Recognition of an Ankyrin Repeat Surface by a Nanobody

A surface that mixes nonpolar side chains with carboxylates makes conflicting demands on a binder. The nonpolar groups gain from being covered, whereas a carboxylate gives up its water at a cost unless it receives a polar partner in return. An ankyrin repeat domain-containing protein from Ruegeria posed this problem at a site formed by helices and their adjoining loops. The binder was a nanobody, and a script made each set of mutations on the best design so far, here called the incumbent. Nothing was measured in a laboratory: every structure was predicted, and every effect was judged by computation.

Target sequence: MSEDETQPRVKPDAPVSAKPPKFSELDVTGPAYYGDVAALDRRIADGIDINRTDEATGLSALHVAVGTNNLALTKTLVEEHGAEFFADRFGRWPSLIAIECEVSDELSDYIVSAEAQFLGLSDQD

Starting nanobody: QVQLQESGGGLVQAGGSLRLSCAASGSNFYLYPMGWYRQAPGKEREFVAGIGVFGGTNYADSVKGRFTISRDNDTVYLQMNSLKPEDTAVYYCAALADPRKLRTNDADYWGQGTQVTVSS

Predicted starting complex, target first:
Amino acid sequence: MSEDETQPRVKPDAPVSAKPPKFSELDVTGPAYYGDVAALDRRIADGIDINRTDEATGLSALHVAVGTNNLALTKTLVEEHGAEFFADRFGRWPSLIAIECEVSDELSDYIVSAEAQFLGLSDQD
Amino acid sequence: QVQLQESGGGLVQAGGSLRLSCAASGSNFYLYPMGWYRQAPGKEREFVAGIGVFGGTNYADSVKGRFTISRDNDTVYLQMNSLKPEDTAVYYCAALADPRKLRTNDADYWGQGTQVTVSS
């Protein structure tokens, strides 16, 4: 029996990054920040509100997905999980975060349009 | 509660380099903007460099081009190159929830400080 080939890689390989911090089981921003989609999915399946924010900053999973330039997660949150648009405690809307973080053009265009539509500010389609 | 511990200070000759580290621990530290500040004897503590939750950086004019702030998971670094005697100070790591306070002395959490001394 050999443990070399049978040892699963848990989390990212050691040469690349340090261990992620522990997350509260209620936390949706931590899993989103570190790209731990499985943890995020488990919390959603358990009925945790996808719009739950970090108390100190007011950041949501959507803010974090945008800030980390994660187009796929951003679309999933908006289109499948009902993520809402609002400012964090310091006035940063998801669209502002996209600008400040200089995210991809596709994500920037997506989030600006989706935010305007959520707010009822879009010129009619 | 976020806890911060600086390291990497010391004595260095002018023109030299040092790398400061700030280890963060506690709840949700990864969602906090963090910064480096310094205080020379007889002077007010001043902003040196800051880094946002998502990686955006900001520098005091006096260190721009010579100092680089970076972040890796629970640790924030300050690479200090081309050091000058006027960089001599106690350097503090800080964390704050409100990014608008980054350039102020009103951070939520402070480390204990590490001495940097630059000799000619």
């Amino acid at each position: 029996m050999s443990e070399d080939e049978t040892q699963p890689r848990v989390k990212p390989d050691a040469p690349v990054s340090a261990k992620p911090p522990k997350f509260s089981e209620l936390d949706v921003t931590g899993p989103a920040y570190y790209g731990d989609v499985a943890a995020l999915d488990r919390r959603i399946a358990d009925g945790i509100d996808i719009n739950r924010t970090d108390e100190a900053t007011g950041l949501s999973a959507l803010h974090v997905a945008v800030g980390t330039n994660n187009l796929a997660l951003t679309k999933t949150l908006v289109e499948e999980h009902g993520a809402e648009f609002f400012a964090d405690r310091f006035g940063r809307w998801p669209s502002l975060i996209a600008i400040e973080c200089e995210v991809s053009d596709e994500l920037s265009d997506y989030i600006v349009s989706a935010e305007a539509q959520f707010l009822g500010l879009s010129d009619q389609d | 509660q976020v806890q911060l511990q600086e390291s990497g200070g010391g004595l260095v000759q002018a023109g030299g380099s040092l790398r400061l580290s700030c280890a963060a621990s506690g709840s949700n530290f990864y969602l906090y903007p963090m910064g480096w500040y310094r205080q020379a004897p007889g002077k007010e503590r001043e902003f040196v460099a800051g880094i946002g939750v998502f990686g955006g950086t900001n520098y005091a004019d006096s260190v721009k081009g010579r100092f680089t702030i970076s972040r890796d998971n629970d640790t924030v670094y300050l690479q200090m190159n081309s050091l000058k005697p006027e960089d001599t100070a106690v350097y503090y790591c800080a964390a704050l929830a409100d990014p608008r306070k980054l350039r102020t002395n009103d951070a939520d959490y402070w480390g204990q400080g590490t001495q940097v001394t630059v000799s000619s």

Residue numbers run sequentially along each chain and follow no antibody convention. In the starting model, Tyr30 of the binder's first recognition loop, CDR1, lay against target Pro21, Phe23, Gly30, Tyr33 and Tyr34 and hydrogen-bonded to target Asp27. Binder Asn28 and Leu31 met target Asp54. In CDR2, Phe54 rested on target Tyr33, Val64, Gly67, Thr68, Ile97 and Cys101, while CDR3 residues Ala97 to Arg100 gathered around target Phe90.

1. With arginine swapped in for Gly56, the nanobody ended up with about the same predicted binding as the incumbent. This CDR2 glycine had made no lasting contact. Arginine lay against target Glu100, hydrogen-bonded to its backbone and formed a salt bridge with target Glu102. The charges were complementary, but the cost of desolvating and ordering a flexible side chain may have cancelled the benefit. The starting design was retained.

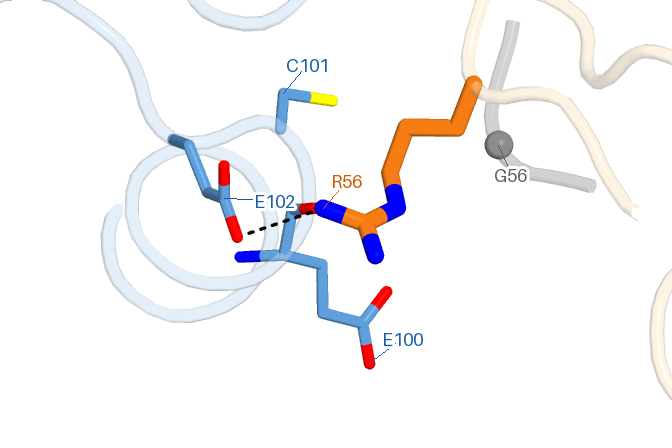
Arginine in place of Gly56 near target Glu100, Cys101 and Glu102, with the old side chain in gray, the new one in orange and target residues in blue. Dashes in these pictures mark polar contacts in a single prediction; the description keeps to bonds found in a majority of the models.

2. The verdict on leucine in place of Phe29, phenylalanine in place of Tyr30, valine in place of Tyr32 and leucine in place of Asp98 was weaker predicted binding. In CDR1, Phe29 and Tyr32 had only grazed the target, and in CDR3, Asp98 had leaned on target Phe90. Phenylalanine at position 30 lacked the hydroxyl suited to target Asp27, a plausible liability. However, the variant could not be placed reliably, and no single mutation could be blamed. It was discarded.

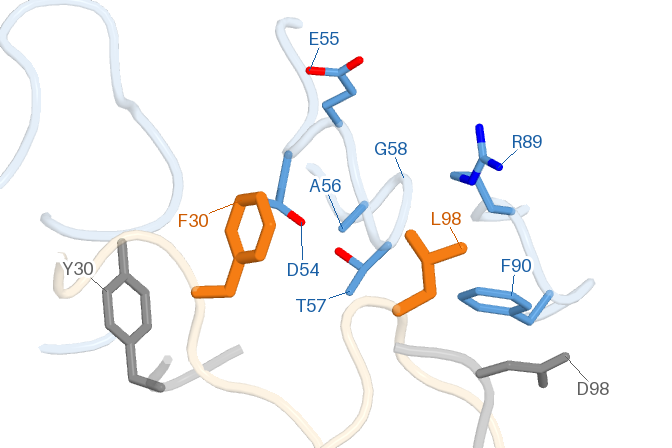
Phenylalanine in place of Tyr30 and leucine in place of Asp98, overlaid on the earlier design's pose, with target residues including Asp54, Ala56 and Phe90.

3. Carrying alanine in place of Pro33, the binder was predicted to attach more firmly. Neither residue at this CDR1 position kept in touch with the target, so the contacts did not explain the gain. Removing the proline ring may have let the loop settle more favorably. The variant became the incumbent.

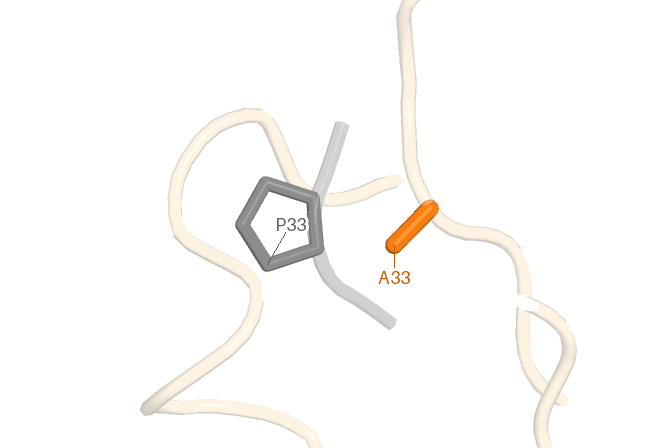
Alanine in place of Pro33, with no target residue near enough to be drawn.

4. Phenylalanine in place of Tyr30, glutamine in place of Leu31, serine in place of Tyr32 and proline in place of Leu102 left a far weaker binder in the prediction. Tyr30 had hydrogen-bonded to target Asp27 and the backbone of target Gly30, and Leu31 had rested against target Asp54. Tyr32 had scarcely reached the target, and Leu102 in CDR3 had no regular partner there. No dependable pose emerged, so damage to the CDR1 contacts could not be separated from a backbone effect of proline. The incumbent stood.

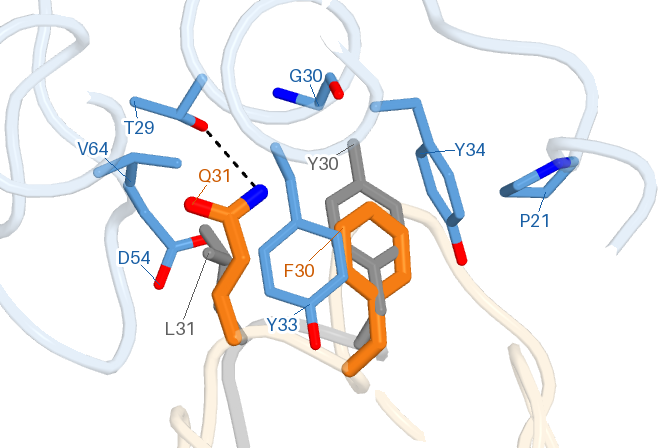
Phenylalanine in place of Tyr30 and glutamine in place of Leu31, with target residues including Gly30, Tyr33, Tyr34 and Asp54.

5. For asparagine in place of Leu31, the prediction in short was worse binding. The new CDR1 amide hydrogen-bonded to target Thr29 and Asp54 and touched target Leu59. Elsewhere, however, binder Tyr30 lost its bond to the backbone of target Gly30, and binder Phe54 parted from target Thr68. The new bonds may merely have replaced bonds to water while unsettling neighboring contacts. Leucine was kept.

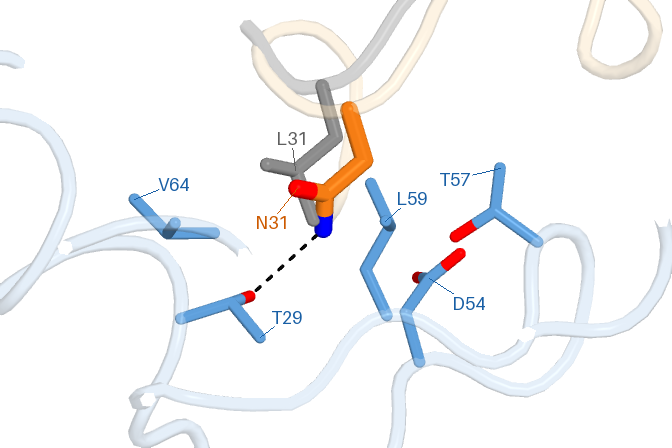
Asparagine in place of Leu31, beside target Thr29, Asp54, Thr57, Leu59 and Val64.

6. Bearing lysine in place of Leu31, the binder was expected to hold far less firmly. Leucine's contact with target Asp54 might have suggested room for a salt bridge, but the variant had no convincing placement. With target Leu59 and Val64 nearby, this spot probably suited a compact hydrocarbon better than a long, charged side chain. The mutation was dropped.

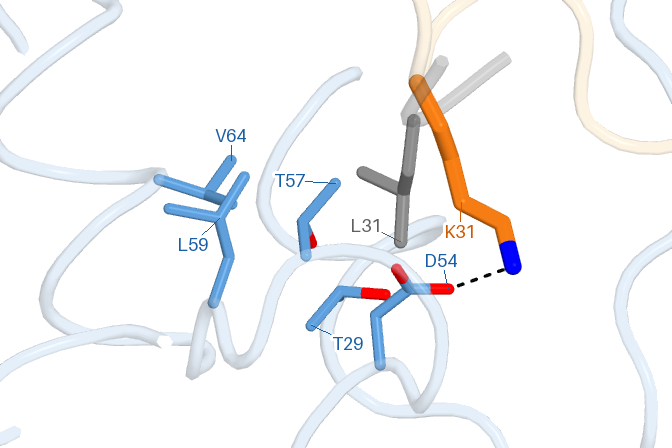
Lysine in place of Leu31, beside target Thr29, Asp54, Thr57, Leu59 and Val64.

7. With alanine in place of Val53, arginine in place of Gly56 and lysine in place of Tyr59, the nanobody ended up a stronger predicted binder. All three lay in CDR2. Position 53 kept its backbone hydrogen bond to target Tyr33, Arg56 met target Thr6 and Glu100 and bonded to the latter's backbone, and Lys59 brushed target Glu5. Binder Asn28 also gained packing against target Asp54. Arginine alone had been neutral in the starting design, so the gain presumably involved its companions or the changed background. All three mutations were carried forward.

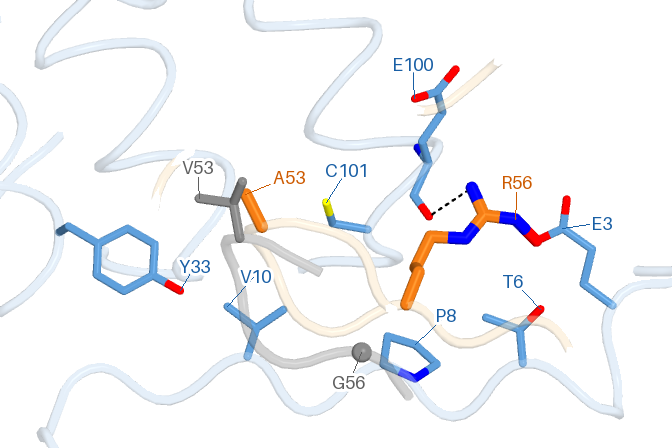
Arginine in place of Gly56 and alanine in place of Val53, with target residues including Thr6, Tyr33 and Glu100.

8. The forecast for lysine in place of Tyr30, leucine in place of Ala53, histidine in place of Phe54 and tryptophan in place of Asp98 was much worse binding. The variant gave up the ring lying across target Gly30, Tyr33 and Tyr34, and offered a more polar ring to the patch around target Val64 and Ile97. It also added bulk at positions that had met target Tyr33 and Phe90. Any of these changes could have mattered, and there was no trustworthy pose to distinguish them. None was kept.

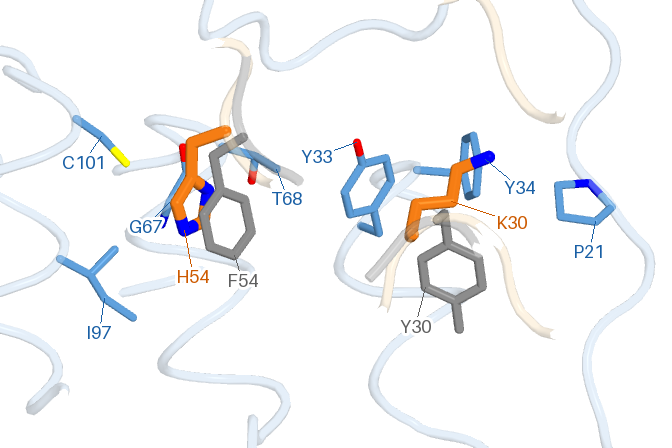
Histidine in place of Phe54 and lysine in place of Tyr30, overlaid on the earlier design's pose, with target residues including Tyr33, Tyr34 and Ile97.

9. Carrying phenylalanine in place of Met34, lysine in place of Asn58, serine in place of Arg100 and leucine in place of Asn105, the binder was computed to attach more firmly. The mutations spanned all three loops, yet none of the new residues touched the target consistently. Arg100's hydrogen bond to the backbone of target Phe90 disappeared, as did Asn58's faint contact with target Glu5. The contacts thus left the gain unexplained, although better loop support or less repulsion from target Arg92 was conceivable. The variant became the incumbent.

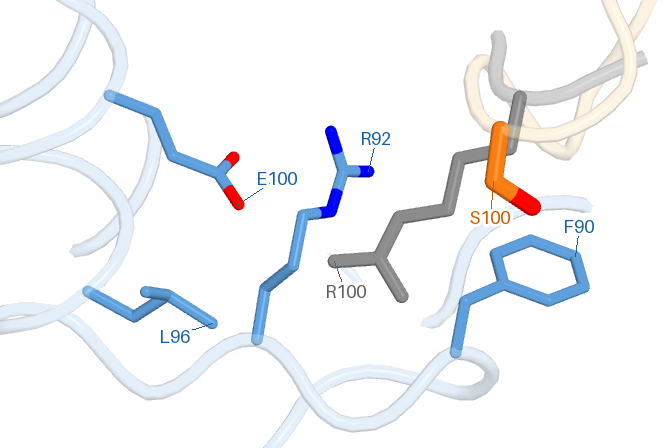
Serine in place of Arg100, near target Phe90, Arg92, Leu96 and Glu100.

10. Swapping in tyrosine for Ala97 gave a weaker binder by prediction. At this CDR3 position, the ring reached only target Ala56 and Phe90, which the methyl group had already touched, and binder Tyr32 lost its contact with target Ala56. The extra volume may have crowded the meeting of CDR1 and CDR3. Alanine stayed.

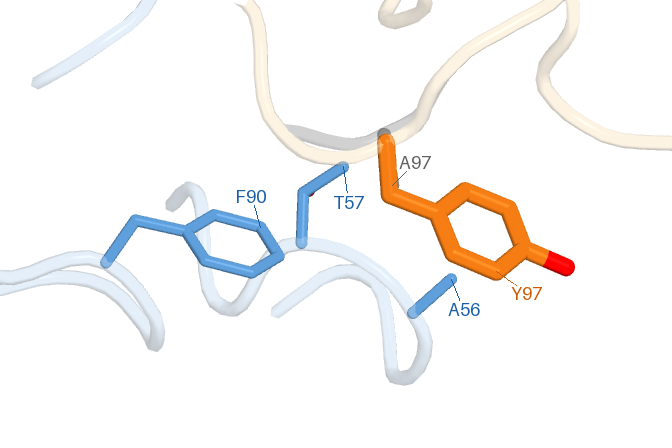
Tyrosine in place of Ala97, with the old binder overlaid on the new pose, beside target Ala56, Thr57 and Phe90.

11. For alanine in place of Leu31, glutamate in place of Phe54 and tryptophan in place of Pro99, the short answer was far worse predicted binding. Leu31 had by then nestled against target Tyr33, Asp54 and Leu59, and Pro99 against target Arg92. Alanine offered less surface, and glutamate brought a charge to the largely nonpolar patch that Phe54 had covered. Both were plausible penalties, but neither was isolated and the pose was uncertain. The variant was set aside.

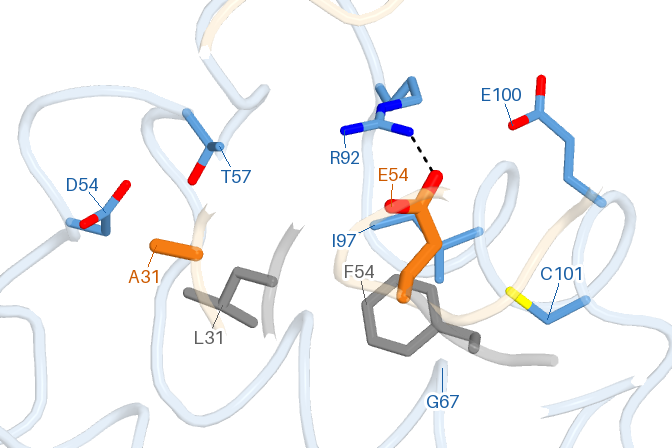
Glutamate in place of Phe54 and alanine in place of Leu31, with target residues including Asp54, Gly67, Ile97 and Cys101.

12. With phenylalanine in place of Leu31, lysine in place of Arg56, proline in place of Ala97 and isoleucine in place of Asp98, the binder was expected to attach far less firmly. Arg56 had lain along target Cys101 and paired with target Glu102, while Ala97 and Asp98 had met target Phe90. Preserving hydrophobicity at position 31 and charge at position 56 did not suffice in this combination. Shape may have been the difficulty, but no reliable arrangement was found to show it. The incumbent remained.

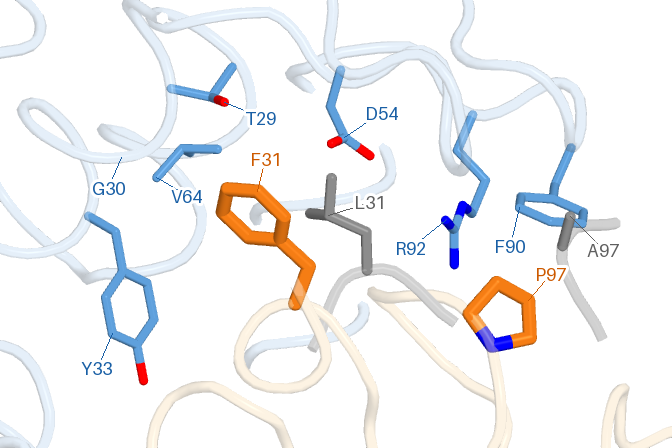
Phenylalanine in place of Leu31 and proline in place of Ala97, with target residues including Tyr33, Asp54 and Phe90.

13. Asparagine in place of Leu31, now made on the later incumbent, produced a far weaker modelled binder. The amide hydrogen-bonded to target Thr29 and still touched target Asp54 and Leu59, but leucine's contact with target Tyr33 was gone. Binder Phe54 also lost target Tyr33 and Thr68, and a new bond from framework Asp72 to target Ser17 evidently did not compensate. As in variant 5, the disturbance reached CDR2, suggesting that leucine helped to seat Phe54. Leucine was again retained.

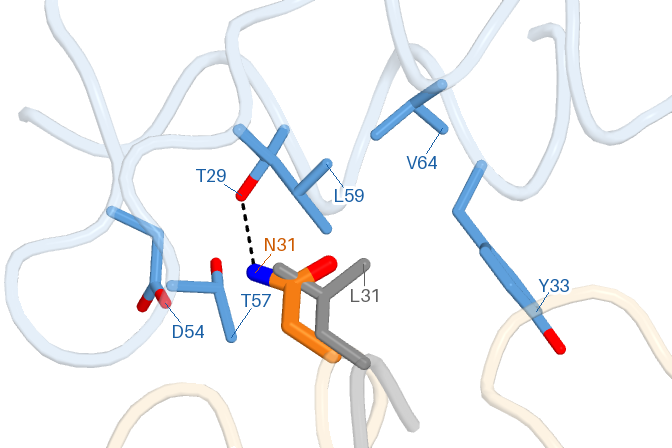
Asparagine in place of Leu31, with target residues including Thr29, Tyr33, Asp54 and Leu59.

14. The outlook for serine in place of Asn28, tryptophan in place of Tyr30 and isoleucine in place of Phe54 was much poorer computed binding. Serine preserved the hydrogen bond to target Asp54. Tryptophan covered target Pro21, Phe23, Gly30, Tyr33 and Tyr34 but made none of tyrosine's hydrogen bonds. Isoleucine fell short of target Tyr33, Val64 and Ile97, and binder Arg56 slipped from target Cys101. Hydrophobic bulk apparently could not stand in for the original rings, although the penalty could not be apportioned. The mutations were not adopted.

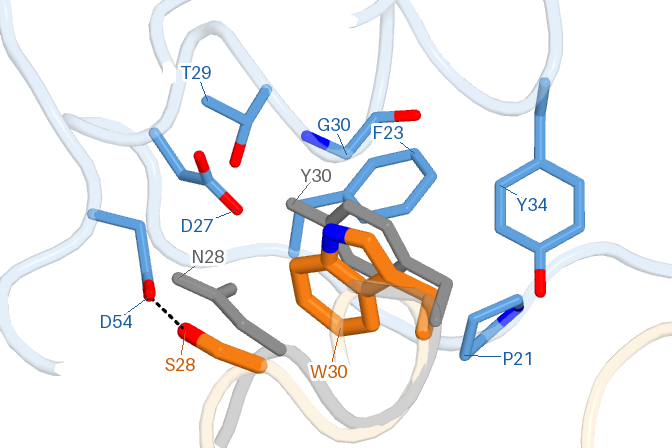
Tryptophan in place of Tyr30 and serine in place of Asn28, with the old binder overlaid on the new pose, near target residues including Pro21, Asp27 and Asp54.

15. Carrying phenylalanine in place of Ala97, the binder was predicted to hold less firmly. The ring kept alanine's partners, target Ala56 and Phe90. Binder Tyr32 gained contact with target Thr57, and Arg56 added a salt bridge to target Glu100 while leaving target Cys101. Since tyrosine had also fared worse here, ring size was a likelier cause than the hydroxyl. Alanine was kept.

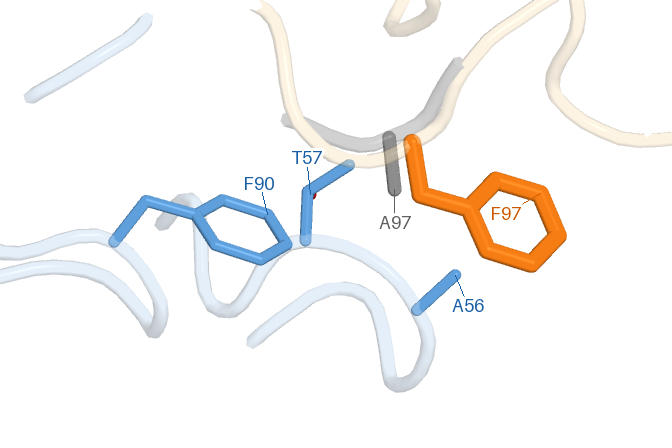
Phenylalanine in place of Ala97, beside target Ala56, Thr57 and Phe90.

The best design was variant 9, which had a confidently modelled interface and was predicted to bind far better than the start. It had accumulated Ala33, Phe34, Ala53, Arg56, Lys58, Lys59, Ser100 and Leu105.

Final nanobody: QVQLQESGGGLVQAGGSLRLSCAASGSNFYLYAFGWYRQAPGKEREFVAGIGAFGRTKKADSVKGRFTISRDNDTVYLQMNSLKPEDTAVYYCAALADPSKLRTLDADYWGQGTQVTVSS

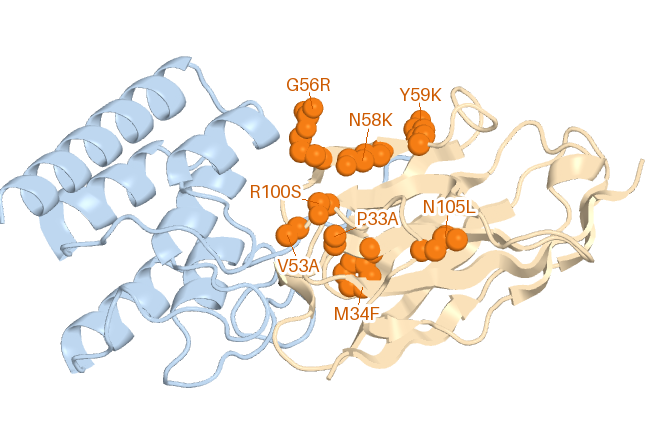
The whole final complex, with the target in pale blue, the binder in pale orange and side chains that differ from the start as orange spheres.

The predictions favored an interface carried by binder Tyr30, Leu31 and Phe54, all gathered around target Tyr33. Tyrosine at position 30 answered both demands of the site, covering helical surface while hydrogen-bonding to target Asp27, Thr29 and the backbone of Gly30. Phenylalanine at position 54 spanned the patch around target Val64 and Ile97. Every variant that replaced either ring fared worse, though always in company with other mutations. The evidence was more direct for leucine at position 31, which was preferred to asparagine and lysine, and for a small side chain at position 97, facing target Ala56 and Phe90.

At the margins, the favored design offered Asn28 as a hydrogen-bond partner for target Asp54 and Arg56 as a countercharge for target Glu102, although arginine alone had brought no gain. The predicted improvements came from variants that left the central side chains intact and altered their surroundings, most clearly with alanine in place of Pro33. The predictions argued against polar or charged groups at position 31, aromatic bulk at position 97, and new hydrogen bonds obtained at the expense of the central packing.